# Substitutions in a minibinder against an Asp23/Gls24 family envelope stress response protein

Target, an Asp23/Gls24 family protein from Eubacteriales: MEKRSNKPVGSIKVSDSVIVKMAELATAEIDGVYCRGQAPAPSNTRSKVLGPVRARLGAETAEIHVDIIVLEGYNAVNVAENVQKSIKSAIQSMTNFTVTKVDVNVAGIKFKESAE

Starting minibinder, 67 residues: QLDESIMRIMKKIYAYFREYVERLERRLEEGGDDDEDDEDVREEIAFLRQIIENFERAMAEEARRRQ

Predicted starting complex, target first:
Amino acid sequence: MEKRSNKPVGSIKVSDSVIVKMAELATAEIDGVYCRGQAPAPSNTRSKVLGPVRARLGAETAEIHVDIIVLEGYNAVNVAENVQKSIKSAIQSMTNFTVTKVDVNVAGIKFKESAE
Amino acid sequence: QLDESIMRIMKKIYAYFREYVERLERRLEEGGDDDEDDEDVREEIAFLRQIIENFERAMAEEARRRQ
Repeated sequence: MEKRSNKPVGSIKVSDSVIVKMAELATAEIDGVYCRGQAPAPSNTRSKVLGPVRARLGAETAEIHVDIIVLEGYNAVNVAENVQKSIKSAIQSMTNFTVTKVDVNVAGIKFKESAE
Repeated sequence: QLDESIMRIMKKIYAYFREYVERLERRLEEGGDDDEDDEDVREEIAFLRQIIENFERAMAEEARRRQ
């Protein structure tokens, strides 16, 4: 009888990868966010364990943490706020989750490569 | 309320997940070797389809409000 009622640990561990991807896509669209374009998307998870986007999911809630690097010439506070608003809006519009927290950490600035 | 920039982001997410669901579905058809991975894949497909349907409903409602 109890074989069917499993998964007492957490509620939705498999689903957090989808929420993380939504946040990644939203973040990548914000002007001023540096995206590591060449980094191969790892099919295994060795380096993804501490990626720039993390999510904690409750039953119907999501807490998002994202680290961004801001391109030189952009206002980091404005970029972070835009990232925060965009992640929350996209996830809440496309899922039944309530986003209770979006922490955006500006981890650095990417200087534009000048001519050689 | 949805503005232009959020709609662009949602459309990008929608397009990505539509393609991704097709890949996952194909993997299920090809993979008879993975027993536990198949259940995880099916759960992910179900969640992704819900997201896709929510977006399609939101777009239909926006079109109706614009009339």

The site centred on two helical stretches of the target. V18, M22, L25 and M94 formed a nonpolar patch, bordered by charged K21 and E29 and by S86, S89 and S93. The binder covered it with helices 1 and 2. All structures and outcomes here were computed, and none was measured experimentally.

Each round modified the parent sequence, meaning the best design up to that point. Substitutions always refer to the binder.

## Round 1: Y16H

Binder Y16, on helix 1, lay against target K21 and L25. Under Y16H, the predicted interface became neither stronger nor weaker, and the parent sequence stayed. Histidine reached the same residues, suggesting that a smaller, more polar ring sufficed here.

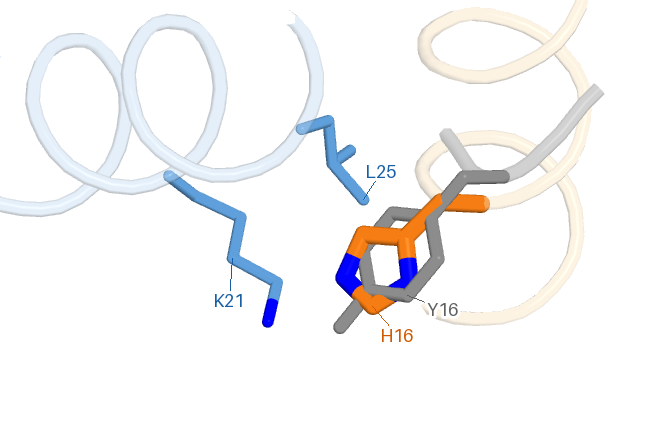
Y16H, with the old side chain in gray, the new one in orange, and target K21 and L25 in blue. Each close-up shows one of several predicted models, with close polar atoms joined by dashes; the description keeps to bonds found in a majority of the models.

## Round 2: I13N/F47G/N54K

Binder I13 touched target M22, L25 and M94. On helix 2, F47 covered target S15, V18, I19 and F97, and N54 hydrogen-bonded to the target's M94 backbone. Once these substitutions were introduced, the design became a far weaker binder in prediction and was dropped.

N13 put an amide among the same nonpolar neighbours, G47 only grazed the target, and K54 shifted to target T95 and N96. Lost hydrophobic burial probably contributed, though no substitution was isolated.

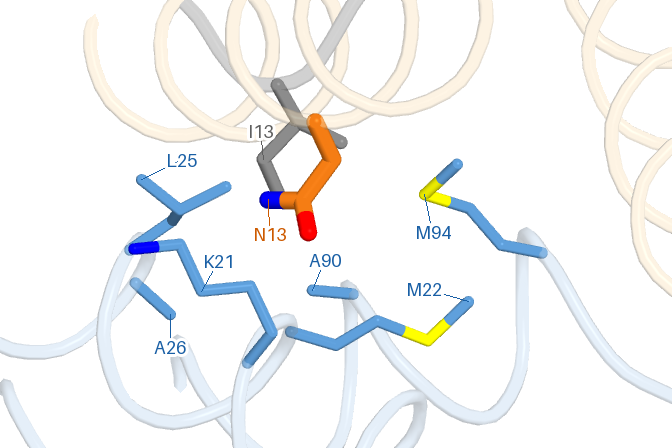
I13N with target M22, L25 and M94.

## Round 3: I13T/F47N/F55Y

Binder I13 and F47 sat on the nonpolar patch, and F55 rested on target M94. The computed estimate was that I13T/F47N/F55Y weakened binding greatly, so the parent sequence remained.

T13 and Y55 kept their partners, but N47 merely brushed target V14. Small polar side chains at 13 and 47 were likely a poor match for this surface.

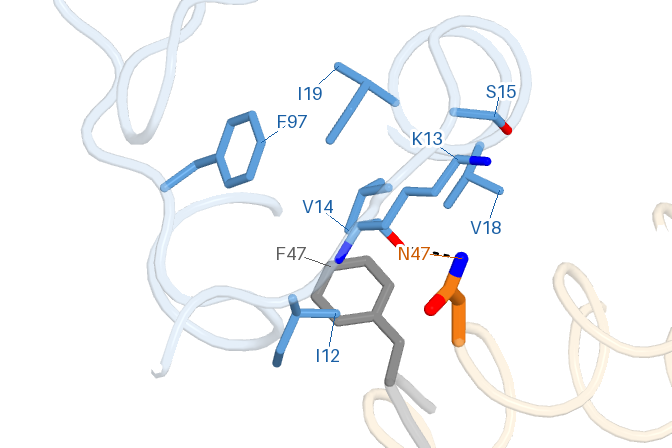
F47N with target V14, V18, I19 and F97.

## Round 4: I6M/Y16E/L48A

Binder I6 touched target S86 and S89, Y16 met target K21 and L25, and L48 met target V18. Note on this trio: predicted affinity fell sharply, and it was discarded.

M6 added target A90, but E16 lost target K21 and A48 had no stable contact. Thinner cover of the target's V18–L25 stretch may have been the cost.

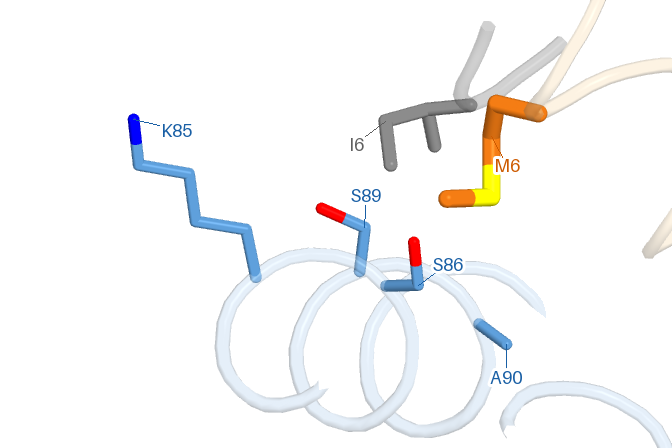
I6M with target S86, S89 and A90.

## Round 5: S5L

Binder S5, on helix 1, had no consistent target partner. Under S5L, the modelled interface was about as strong as before, and the substitution was not kept. L5 reached target I30, a gain perhaps offset as binder F47 lost target I19 and binder I51 lost target M22.

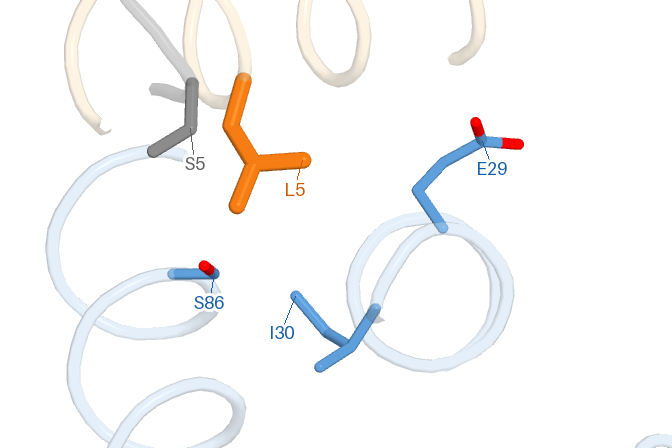
S5L with target E29, I30 and S86.

## Round 6: I6H/I13Y/N54T

Binder I6 lay by target S86 and S89, I13 in the nonpolar patch, and N54 at the target's M94 backbone. With these substitutions in place, the design became a far weaker predicted binder and was rejected.

It could not be placed reliably on the target, so contacts offered no explanation. Crowding by tyrosine at 13 was one possibility.

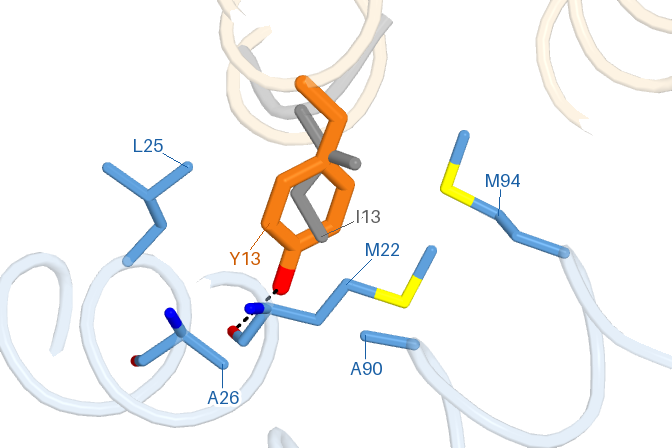
I13Y with target M22, L25, A26 and M94.

## Round 7: K12E/F17W/E44D

Binder K12 touched target E29, F17 spanned target V18, K21 and M22, and E44 met target V18. The prediction was that K12E/F17W/E44D weakened binding severely, and it was dropped.

The bound arrangement was again uncertain. Repulsion between binder E12 and target E29, or the bulk of tryptophan, could have contributed.

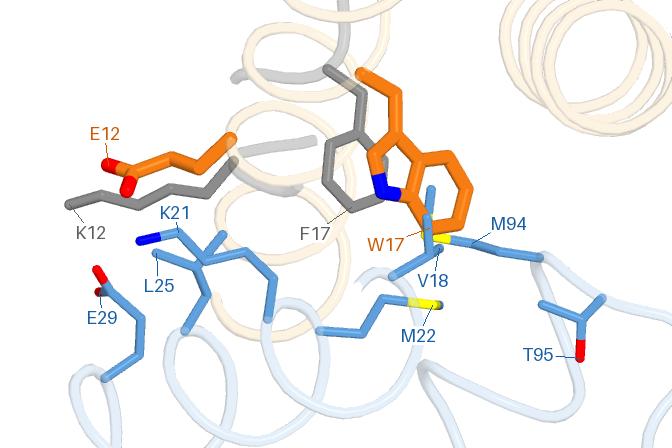
F17W and K12E with target V18, K21, M22 and E29.

## Round 8: L2F/Y16H/Y20R

Binder L2, in the opening loop, and Y20, on helix 1, lacked stable contacts, while Y16 lay against target K21 and L25. Note on this combination: it improved predicted affinity and became the parent sequence.

F2 lightly touched target S93, R20 grazed target S17, and H16 kept the tyrosine's partners. Since Y16H alone had been neutral, the gain probably involved the new rim contacts, though neither was tested separately.

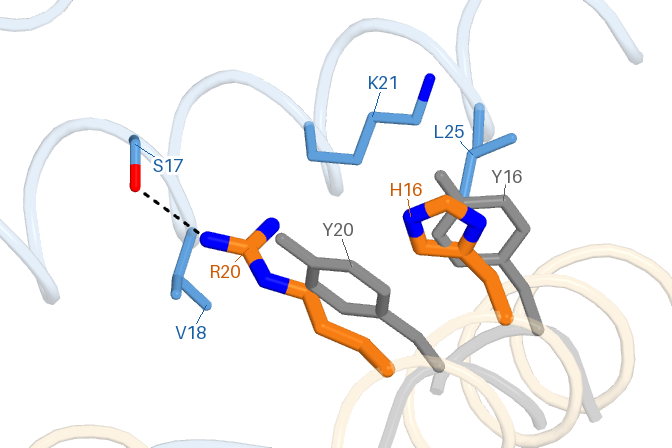
Y16H and Y20R with target S17, V18, K21 and L25.

## Round 9: I51A

Binder I51, on helix 2, rested against target M94 and T95. Under I51A, the predicted interface became weaker, so isoleucine stayed. Alanine retained target M94 but not T95, and binder F17 lost target K21. The shorter side chain probably left the interface less well filled.

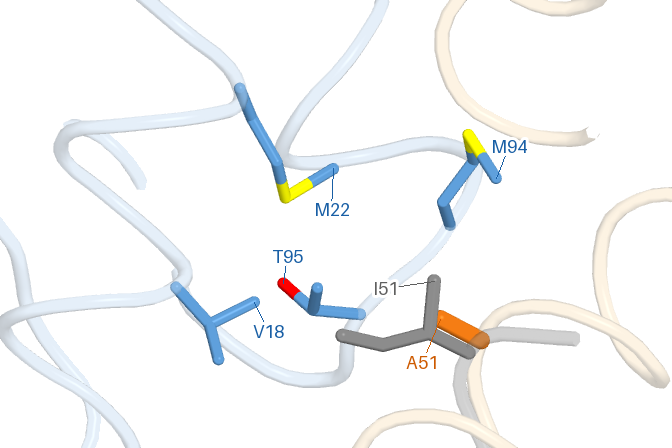
I51A with target V18, M22, M94 and T95.

## Round 10: F55Y

Binder F55 leaned on target M94. Once F55Y was introduced, the design became a tighter binder in prediction and took over as the parent sequence.

Tyrosine kept that contact, while binder E44 and F47 regained target V18 and I19, respectively. No hydrogen bond to the target appeared for the hydroxyl, so subtle reseating of helix 2 was only a possible explanation.

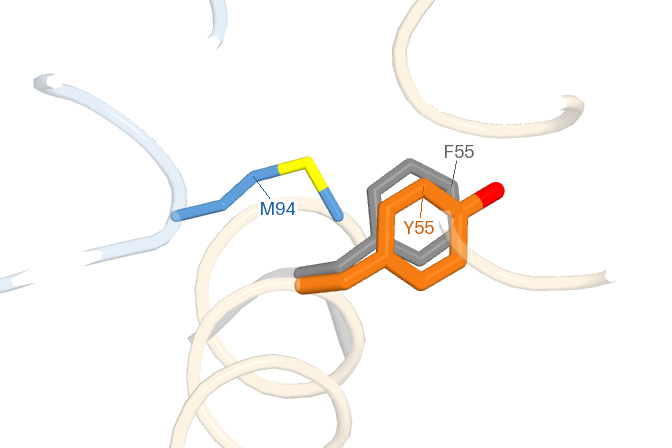
F55Y with target M94.

## Round 11: N54E

Binder N54 touched target M94 and hydrogen-bonded to its backbone. The computed verdict was that N54E weakened binding, and asparagine was retained. Glutamate kept the contact without the bond, probably because a carboxylate, unlike an amide, cannot donate a hydrogen to a backbone carbonyl.

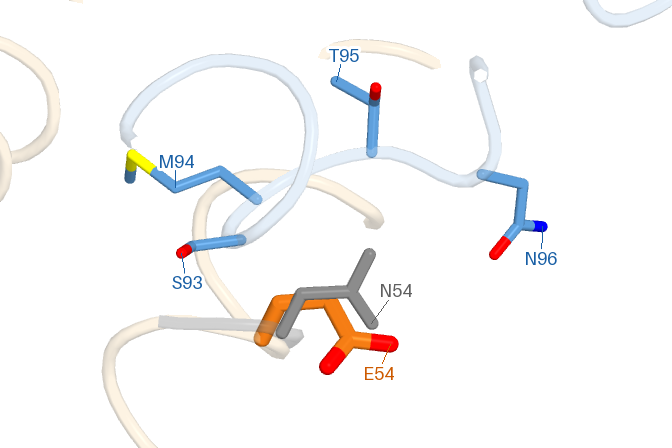
N54E with target S93, M94, T95 and N96.

## Round 12: I6V/I13V/F47I

Binder I6 met target S86 and S89, I13 sat in the nonpolar patch, and F47 now covered target I12, V18, I19 and F97. Note on these substitutions: predicted affinity dropped steeply, and none was kept.

V6 lost target S86, V13 held its partners, and I47 touched only target V14. Hydrophobicity apparently was not enough without size and shape.

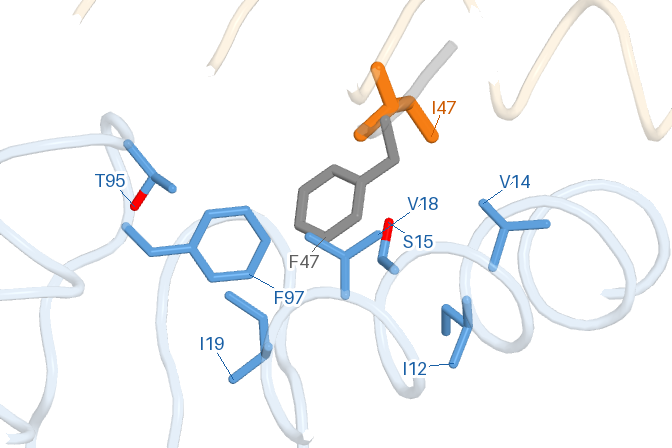
F47I with target I12, V14, V18, I19 and F97.

## Round 13: D37E/I51A/A58I

On binder helix 2, D37 and A58 had no lasting contacts, while I51 met target M94 and T95. Under these substitutions, modelled interface strength was about unchanged, and the parent sequence stood.

E37 stayed unengaged and A51 lost target T95. Binder I58 reached target S93 and binder F47 picked up target T95, either perhaps compensating.

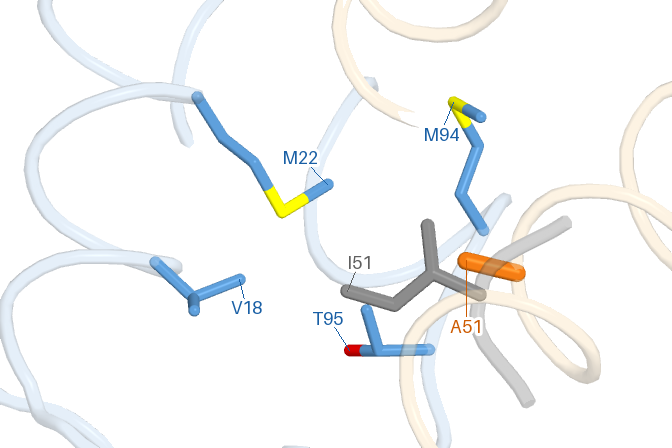
I51A with target M94 and T95.

## Round 14: A58I

Binder A58 had no regular partner on the target. With A58I alone, the design became neither a tighter nor a weaker predicted binder and was not adopted. I58 gained target S93 as binder M10 lost it, suggesting an even trade. A new hydrogen bond from binder R20 to target S17 brought no evident net benefit.

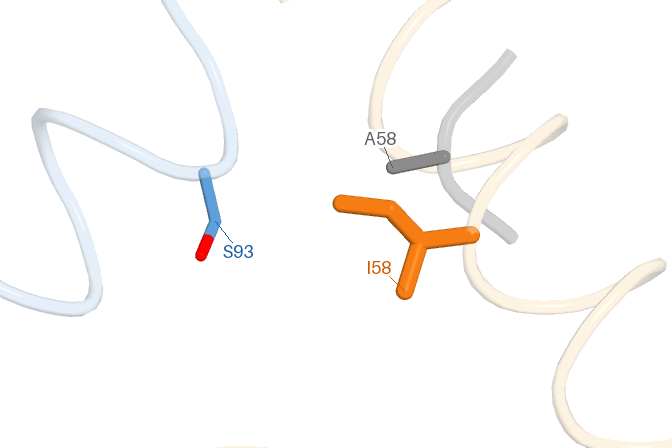
A58I with target S93.

## Round 15: D34E/I51A/A58I

Binder D34, in a loop, and A58 lacked stable contacts, while I51 touched target M94 and T95. The prediction was that this set left binding essentially unchanged, so the parent sequence continued.

E34 found no partner. As in round 13, binder I58 met target S93 and binder F47 took over target T95, possibly cushioning the smaller A51.

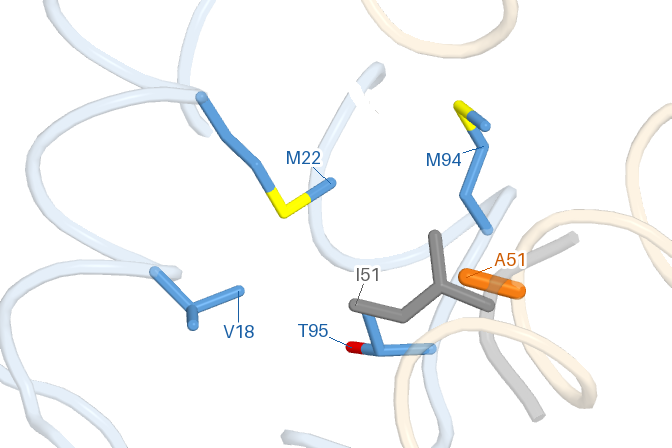
I51A with target V18, M22, M94 and T95.

## Round 16: D40R

Binder D40, on helix 2, made no persistent target contact. Note on D40R: it left predicted affinity about as it was and was not carried forward. Arginine was equally unengaged, which probably explained why reversing the charge mattered so little.

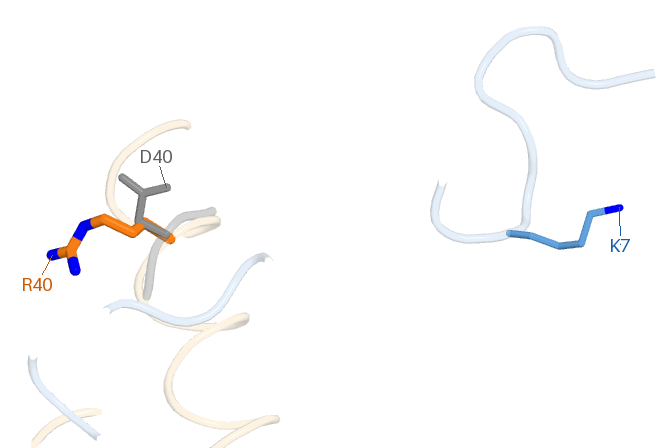
D40R with target K7.

## Round 17: Q1N/E43A/I51A

Binder Q1 had no stable partner, E43 grazed target K7, I12 and K13, and I51 met target M94 and T95. Under these substitutions, the predicted interface became neither stronger nor weaker, leaving the parent sequence in place.

N1 stayed free, A43 brushed target K13, and target T95 again passed from binder position 51 to F47. Tolerating A51 thus did not require I58. Binder Y55, absent in round 9, may have helped.

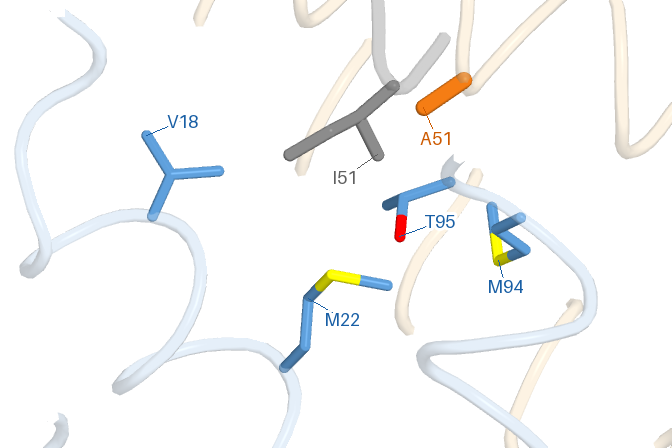
I51A with target M22, M94 and T95.

## Round 18: M10Q/E43R/N54D

Binder M10 lay on target S93 and M94, E43 skimmed target K7, I12 and K13, and N54 bonded to the target's M94 backbone. Once all three were replaced, the design became a weaker predicted binder and was set aside.

Q10 hydrogen-bonded to target S93, which binder F2 lost. R43 grazed target V14, and D54 disengaged. This fitted the apparent preference for an amide at 54, without isolating it.

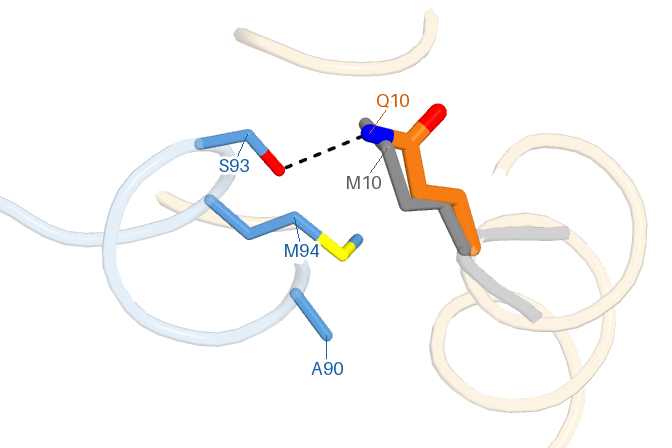
M10Q with target A90, S93 and M94.

## Round 19: I6M/H16Y/I51A

Binder I6 touched target S86 and S89, H16 met target K21 and L25, and I51 met target M94 and T95. The computed estimate was that I6M/H16Y/I51A weakened binding, so the parent sequence was kept.

M6 added target A90, Y16 exchanged target L25 for V18, and A51 only skimmed target M94. Binder F47 again gained target T95 but lost target V18, so the shifted packing may have compensated less well.

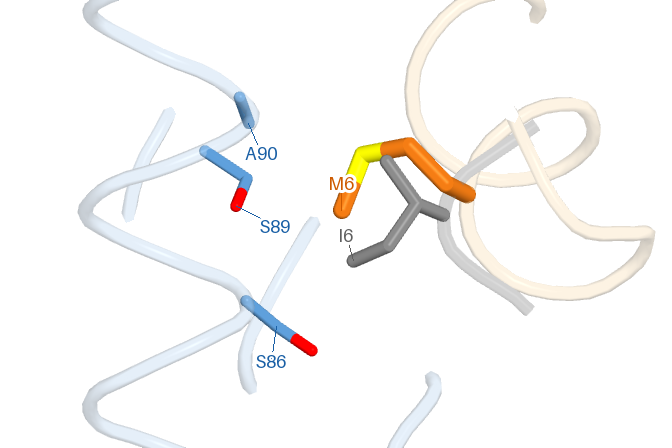
I6M with target S86, S89 and A90.

## The final design

The best design came from round 10 and carried L2F/Y16H/Y20R/F55Y. It was predicted to bind better than the start, with a confidently modelled interface.

Final sequence: QFDESIMRIMKKIYAHFRERVERLERRLEEGGDDDEDDEDVREEIAFLRQIIENYERAMAEEARRRQ

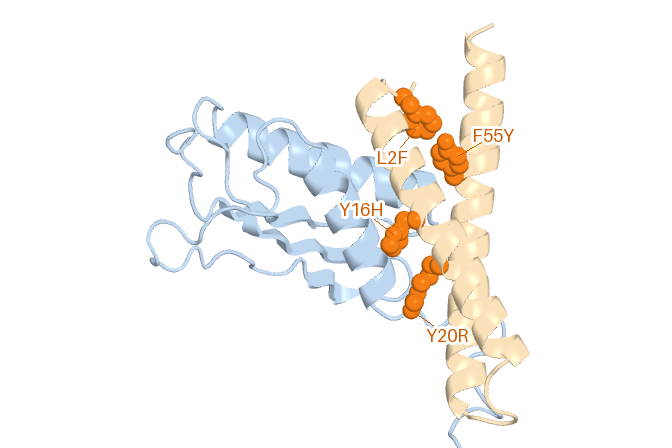
The final complex, with the target in pale blue, the binder in pale orange, and side chains differing from the start as orange spheres.

## What this target wants from a binder

The predictions favored well-fitted hydrophobic side chains over the target's nonpolar patch: binder M10, I13 and F17 on helix 1, and F47, L48 and I51 on helix 2. Most were probed only in combination. Single substitutions gave clearer evidence around target M94, favoring asparagine at binder position 54 and tyrosine at 55.

At the rim, binder position 16 accepted histidine or tyrosine, and F2 and R20 belonged to a favorable combination. Binder I6 covered target S86 and S89, while basic R8 and K12 faced target E29. Extra hydrophobic contacts from binder positions 5 or 58 brought no predicted gain.

The predictions argued against acidic residues at 54, and alanine at 51 was neutral at best. Every design that replaced binder I13 or F47, always alongside other substitutions, was predicted to bind far worse, even when the replacements stayed hydrophobic.